Mutating a nanobody against a Bacillota amidohydrolase

Target, an amidohydrolase from Bacillota (possibly a single domain of it): MVVYTNADFISLNEENLTYSVLVEDKGKIAYIGYNTPLCYRDAKVVDLEGKAVLPAVNDLIPVDCKDAGCAVLAVGESADFAVLDKNILKDPTASVEAVYLKGRDTSKSRFPFFHI

Starting nanobody, numbered sequentially rather than by an antibody scheme: QVQLVESGGGLVQPGGSLRLSCAASGFTFRPIAEGWFRQDPGKEREFVAALIFNGRFTAYADSVKGRFTISRDNAKNTLYLQMNNPKPEDTAVYYCARLYLSIRGGQGYNEIYWGQGTQVTVSS

All structures and outcomes here were computed rather than measured, and real binding may differ.

1. L101P was predicted to be strongly deleterious. In the starting nanobody, Leu101 of CDR3 lay against the target's Ile61 and Val96, whereas the proline variant could not be placed reliably on the target. Proline has a shorter reach than leucine and restricts the backbone, so it may have both removed a hydrophobic contact and distorted the loop. The starting design remained the parent sequence.

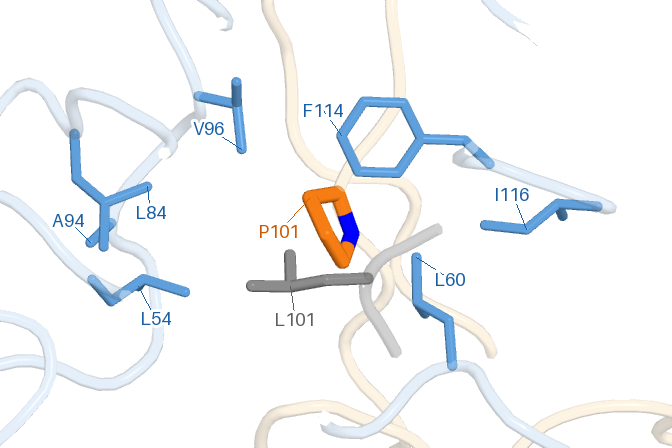
L101P near target Leu84, Ala94 and Val96, with the old side chain in gray, the new one in orange and target residues in blue. The close-ups each come from a single predicted structure, whose polar contacts are dashed; some don't hold up in repeat predictions, and the text doesn't count them.

2. With N54Q/N110K, predicted affinity increased. In CDR2, Asn54 had only grazed target Val63 and Asp64, while the longer Gln54 rested against Asp64. In CDR3, Lys110 kept the packing and hydrogen bond that Asn110 had made with target Ser95, and added a hydrogen bond to the backbone of target Thr93. Extra reach plausibly helped at either site, although neither mutation was tested alone. This variant became the parent sequence.

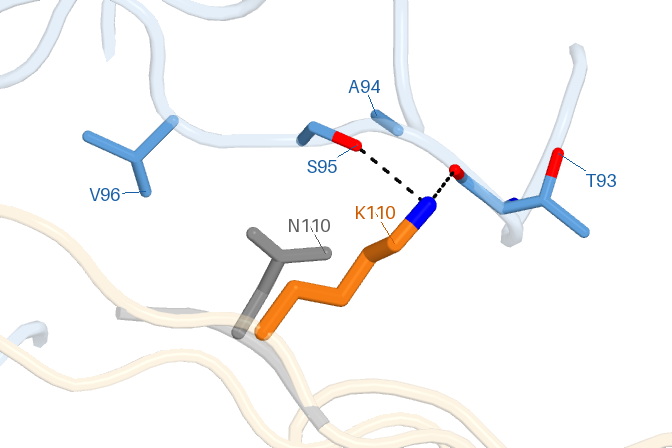
N110K with target Thr93, Ala94, Ser95 and Val96.

3. F53Y sharply decreased predicted affinity. Phe53 of CDR2 had occupied a hydrophobic patch formed by target Leu12, Leu54, Ile88 and Leu89; with tyrosine, no dependable binding mode emerged. The residues differ only by a hydroxyl, which suggests that the patch lacked either room for it or a partner for its hydrogen bonds.

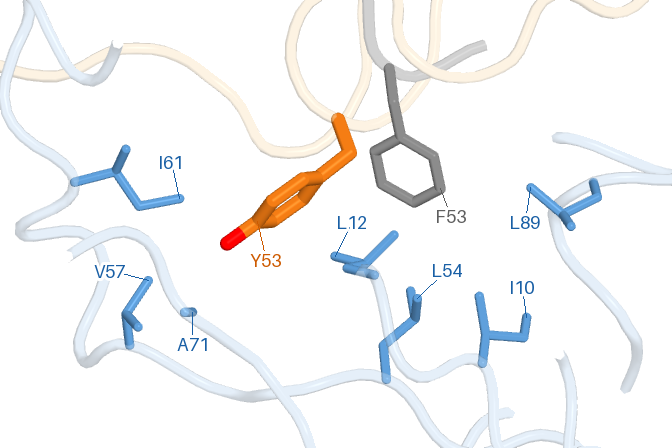
F53Y with target Ile10, Leu12, Leu54 and Leu89.

4. L101G/Y109L, both in CDR3, was predicted to be highly deleterious, and the nanobody adopted a different orientation. Leu101 had contacted target Ile61, Leu84 and Val96, whereas Gly101 made a backbone hydrogen bond to target Asp59. Tyr109 had brushed target Val96, and Leu109 had no lasting contact. Losing the leucine at 101 seems the likelier cause, though the mutations were not separated.

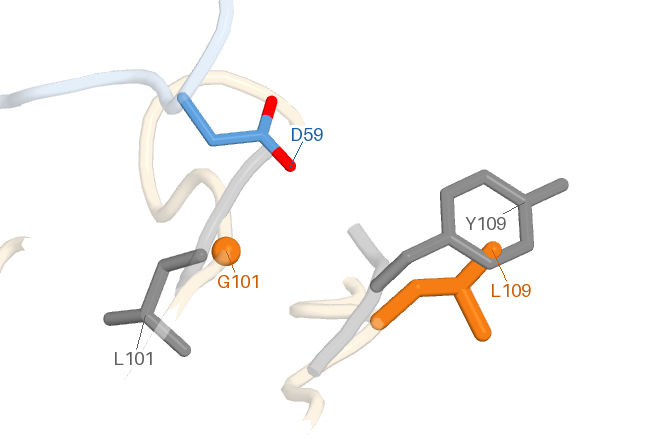
L101G/Y109L with target Asp59, the parent overlaid on the variant's pose.

5. For A50L/Q54N/I103E, predicted affinity decreased greatly, and the model found no convincing complex. Ala50 of CDR2 had sat against target Pro92, where leucine may have been too bulky. Ile103 of CDR3 had contacted target Asp59, Ile61 and Val99, with a backbone hydrogen bond to Asp59; glutamate would bring a negative charge beside an acid and hydrophobic side chains. Gln54 had touched target Asp64, but Q54N merely restored the starting residue, making it the least likely culprit.

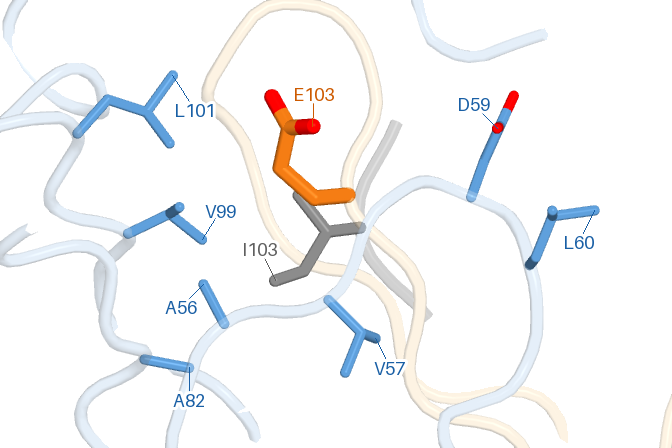
I103E with target Ala56, Asp59, Ala82 and Val99.

6. I32Y/F53M/K110A was predicted to be severely deleterious, leaving the nanobody's placement uncertain. Ile32 of CDR1 had fitted against target Val63 and Ile88, Phe53 had filled the leucine-rich patch, and Lys110 had hydrogen-bonded to target Thr93 and Ser95. Crowding by tyrosine, the exchange of a rigid ring for flexible methionine, or the loss of a hydrogen-bonding side chain could each have contributed.

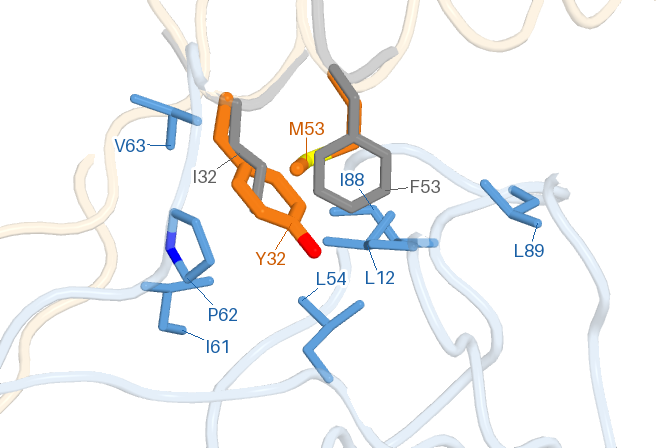
I32Y/F53M overlaid on the parent's pose, with target Leu12, Leu54, Val63, Ile88 and Leu89.

7. L99I greatly increased predicted affinity. Leu99 of CDR3 had contacted target Ile88 and Pro92, while Ile99 contacted Pro92 and Thr93. Elsewhere, the nanobody's Phe37 lost contact with target Pro92, and its Ile112 no longer packed against target Thr93. Isoleucine branches closer to the backbone and may have fitted this loop better or steadied the base of CDR3, but the contacts alone did not explain so large a gain. The mutation was carried forward into the parent sequence.

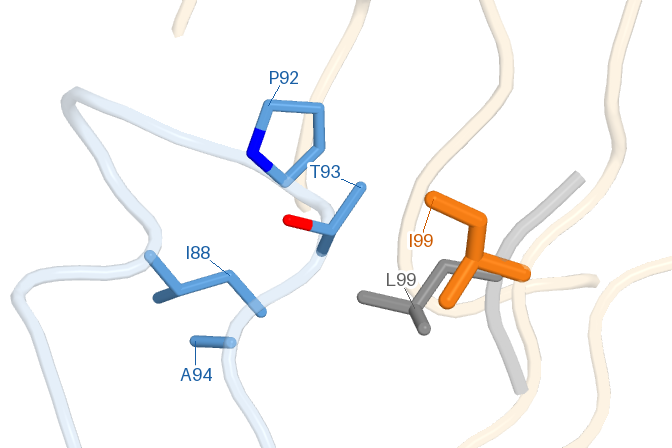
L99I with target Ile88, Pro92, Thr93 and Ala94.

8. P31L/R56K/G108A brought a large decrease in predicted affinity and a different binding orientation. Arg56 of CDR2 had hydrogen-bonded to target Asn16 and the backbone of Leu12 and Asn13; Lys56 only skimmed target Ser95 and Val96. Position 108 of CDR3 moved from faint contact with target Val96 and Val99 to faint contact around Leu12, and position 31 of CDR1 had no stable contact in either form. Lysine keeps the charge but lacks arginine's broad array of donors, which may have been what held CDR2 in place.

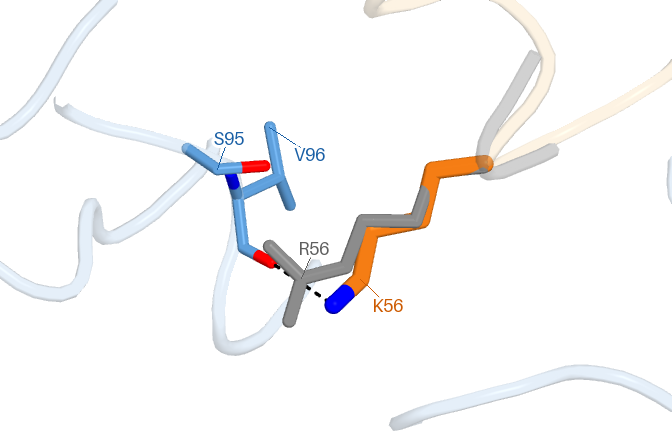
R56K with target Ser95 and Val96, the parent overlaid on the variant's pose.

9. F53M/R56K/F57L was predicted to be strongly deleterious, with no well-defined complex. All three original CDR2 residues had converged on target Leu12, and Phe57 had also lain against target Asn16 and Leu89. Each mutation preserved hydrophobicity or charge, so the result suggests that this surface also depended on side-chain shape or hydrogen-bond geometry.

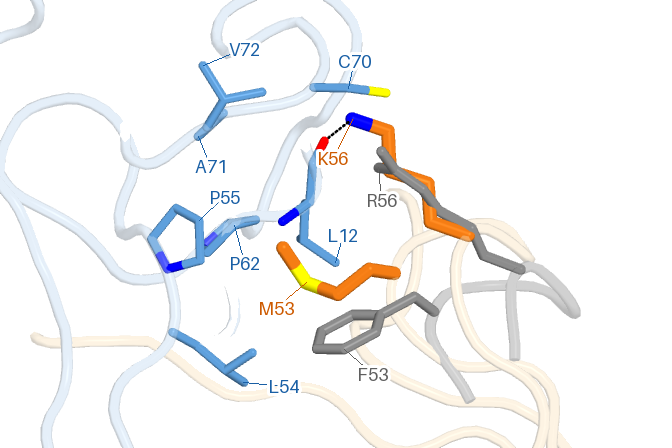
F53M/R56K with target Leu12, Leu54, Pro55 and Pro62.

10. After F57D/I99R, predicted affinity decreased steeply and the nanobody no longer docked in a credible way. Phe57 had covered target Leu12, Asn16 and Leu89, and Ile99 had met target Pro92 and Thr93. Both mutations put charges at largely nonpolar contacts, where the cost of shedding water would probably go unpaid.

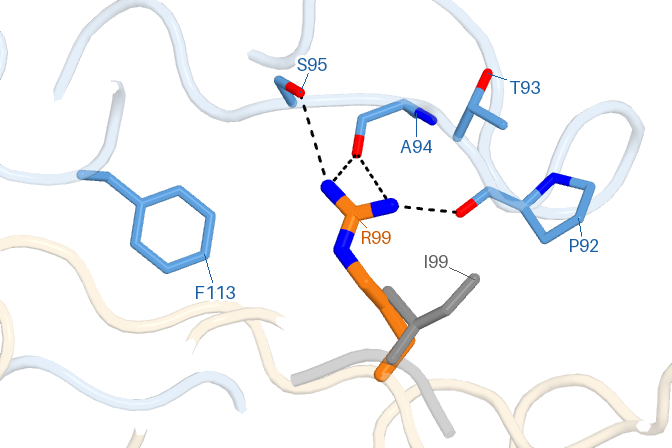
I99R with target Pro92, Thr93, Ala94 and Ser95.

11. F29Y/A33D/Y100V was predicted to be very deleterious, and the binding mode became unresolved. The contacts offered little explanation: Phe29 of CDR1 and Tyr100 of CDR3 had made no persistent contact, and Ala33 of CDR1 had only grazed target Pro92. These residues may have supported the loops from within, or Asp33 may have brought a charge too near the interface.

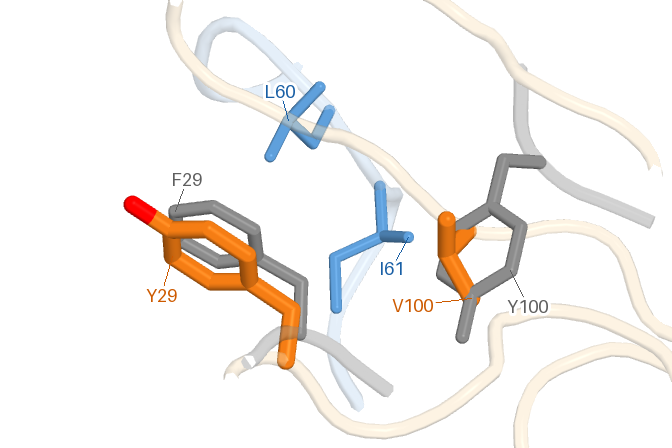
F29Y/Y100V overlaid on the parent's pose, with target Leu60 and Ile61.

12. R30P/I52V/Q54G was predicted to be beneficial. In CDR1, Pro30 rested on target Asp64, whereas Arg30 had had no regular partner. In CDR2, Val52 retained isoleucine's contacts with target Ile88 and Leu89, and Gly54 replaced a by then marginal glutamine contact with a backbone hydrogen bond to target Val63. The nanobody's Phe53 and Arg56 also gained contact with target Cys65. Glycine's flexibility may have let CDR2 approach this loop more closely, but the gain belonged to the three mutations together. All three entered the parent sequence.

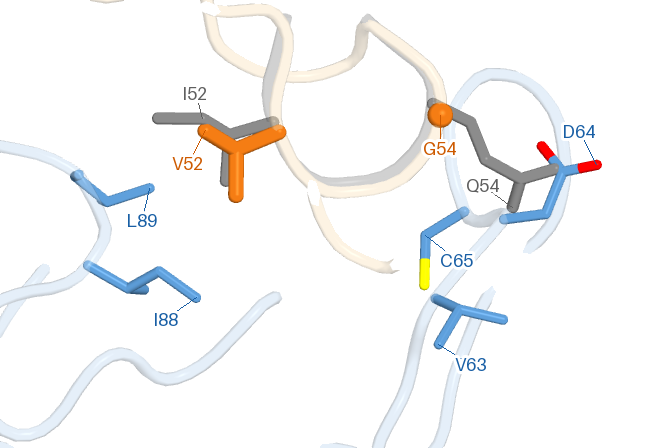
I52V/Q54G with target Val63, Asp64, Cys65, Ile88 and Leu89.

13. R56P/A59F/K110T decreased predicted affinity drastically, and no trustworthy arrangement was found. Proline could not supply Arg56's hydrogen bonds to target Leu12, Asn13 and Asn16, and threonine was probably too short to bridge target Thr93 and Ser95 as Lys110 had. Phenylalanine also added bulk at position 59 of CDR2, where alanine had scarcely reached target Leu89.

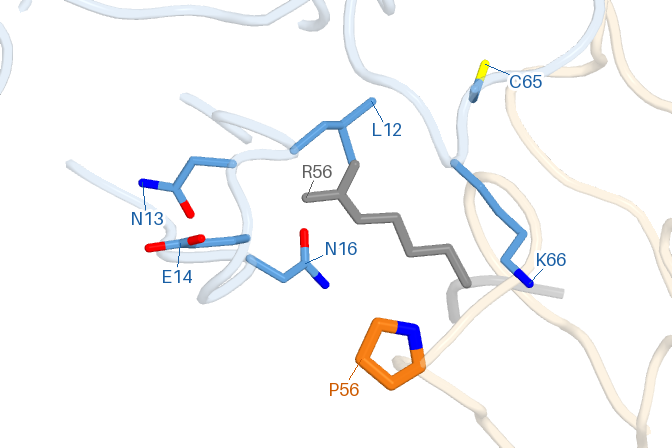
R56P with target Leu12, Asn13, Asn16 and Cys65.

14. The variant I32V/V52R/S102N was predicted to be highly deleterious and could not be positioned with any certainty. Ile32 had touched target Val63 and Ile88, Val52 had touched target Ile88 and Leu89, and Ser102 of CDR3 had brushed target Ile61. A long, charged arginine at the hydrophobic site of Val52 was the most obvious mismatch, although it was not tested alone.

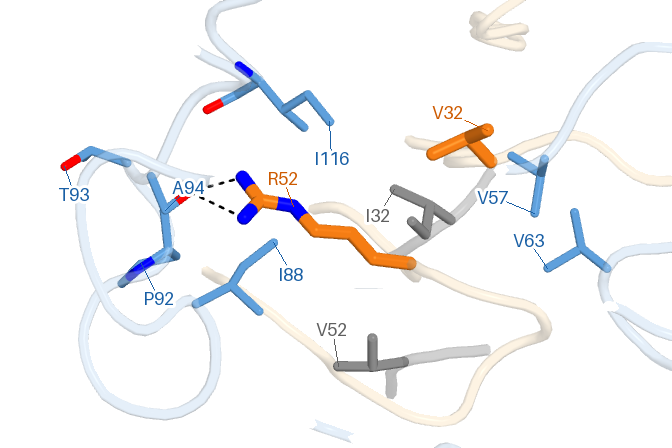
I32V/V52R with target Val63, Ile88 and Pro92.

15. With P30A/K110S, predicted affinity decreased greatly. Ala30 only grazed target Val63, whereas Pro30 had rested on Asp64. Ser110 contacted target Ser95 and hydrogen-bonded to the backbone of Val96, but lacked lysine's bonds to Thr93 and Ser95. The nanobody's Phe53 lost its packing against target Pro62 and Cys65, and Arg56 its packing against Cys65. New contacts with target Asn16, Leu84 and Asp59 apparently did not compensate, suggesting that contacts were not interchangeable.

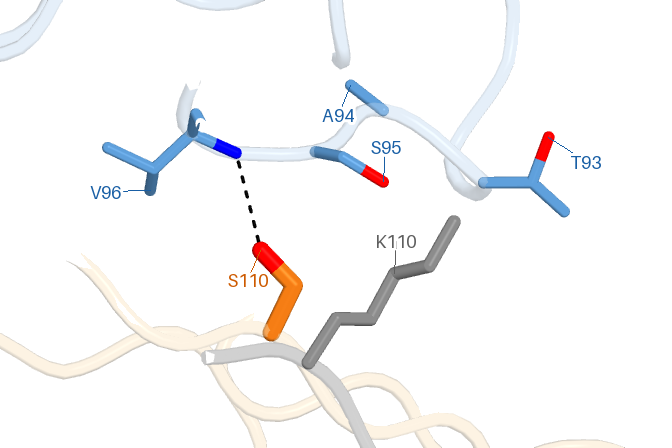
K110S with target Thr93, Ala94, Ser95 and Val96.

16. I32V/I112L was predicted to be deleterious. Val32, one carbon smaller than isoleucine, kept contact with target Ile88 but lost Val63, and Leu112 of CDR3 gave up a faint contact with target Thr93. The nanobody also lost Gly54's hydrogen bond to target Val63, Phe53's packing against Cys65 and Ile99's against Thr93, while its Gly106 gained a hydrogen bond to target Thr106. Ile32 may therefore have helped seat the target's Val63 loop against CDR2.

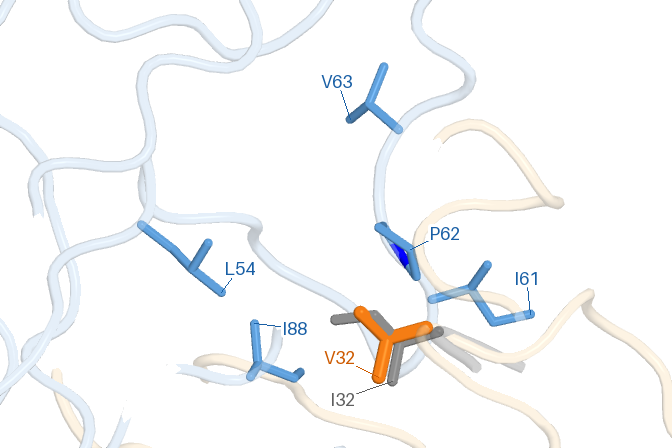
I32V with target Ile61, Pro62, Val63 and Ile88.

17. R56N/I103H/G106S produced a large decrease in predicted affinity. In CDR3, His103 kept isoleucine's contacts with target Asp59, Ile61 and Val99, and Ser106 packed against target Thr106 and Ser107, which glycine had only skimmed. Asn56, however, made none of arginine's hydrogen bonds and hardly reached target Asn16, and the nanobody's Phe53 lost its packing against target Cys65. The contacts pointed to position 56, though a cost from the more polar histidine could not be excluded.

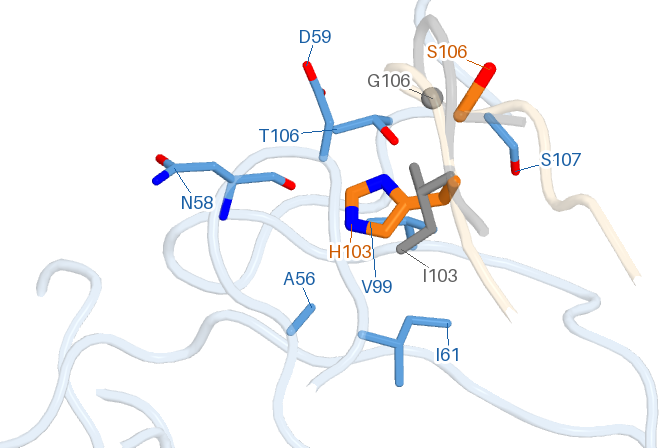
I103H/G106S with target Asp59, Ile61, Val99, Thr106 and Ser107.

18. V52A/L101G was predicted to be severely deleterious, and the model settled on no reliable complex. Val52 had lain against target Ile88 and Leu89, and Leu101 against target Val96. Trimming both probably left hydrophobic surface uncovered, and glycine may also have loosened CDR3. The parent sequence stayed unchanged.

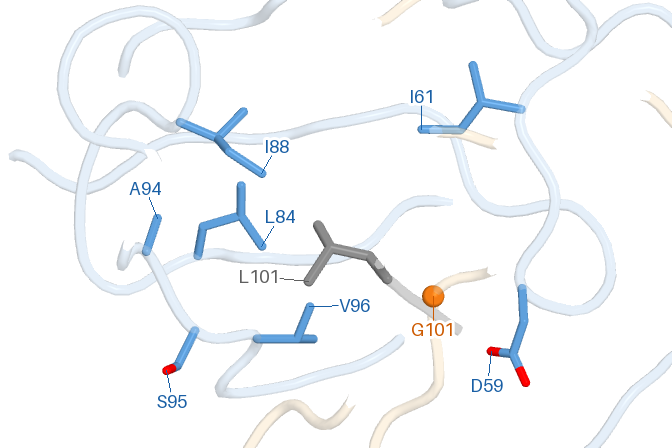
L101G with target Ile61, Leu84, Ile88 and Val96.

The best design was variant 12, which carried R30P/I52V/N54G/L99I/N110K relative to the start. Its predicted affinity was far higher than the starting nanobody's, and its interface was modelled with confidence.

Final sequence: QVQLVESGGGLVQPGGSLRLSCAASGFTFPPIAEGWFRQDPGKEREFVAALVFGGRFTAYADSVKGRFTISRDNAKNTLYLQMNNPKPEDTAVYYCARIYLSIRGGQGYKEIYWGQGTQVTVSS

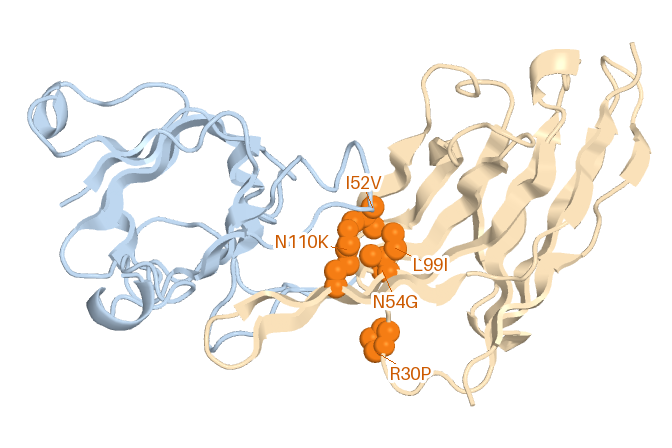
The final complex, with the target in pale blue, the nanobody in pale orange and the side chains that differ from the start as orange spheres.

Against this target, the predictions favored a closely fitted hydrophobic core. The nanobody's Phe53 filled the patch formed by target Leu12, Leu54, Ile88 and Leu89, flanked by Phe57, Ile32 and a valine or isoleucine at 52. The target's Pro92 and Thr93 were met by framework Phe37 and Phe47, a small Ala50, and position 99, where isoleucine was much preferred to leucine. In CDR3, Leu101 covered target Val96, and Ile103 covered target Ile61 and Val99.

Around this core, the predictions favored long hydrogen-bond donors that reached the target's backbone: arginine at 56 for the loop from Leu12 to Asn16, and lysine at 110 for Thr93 and Ser95. The nanobody's Pro30 and Gly54, introduced together with Val52, suited the target loop from Val63 to Cys65.

Single mutations argued directly against tyrosine at 53 and proline at 101. Combined mutations, with less certainty about each position, argued against charges in the hydrophobic core, against shrinking Ile32, Leu101 or Lys110, and against replacing Arg56, even with lysine.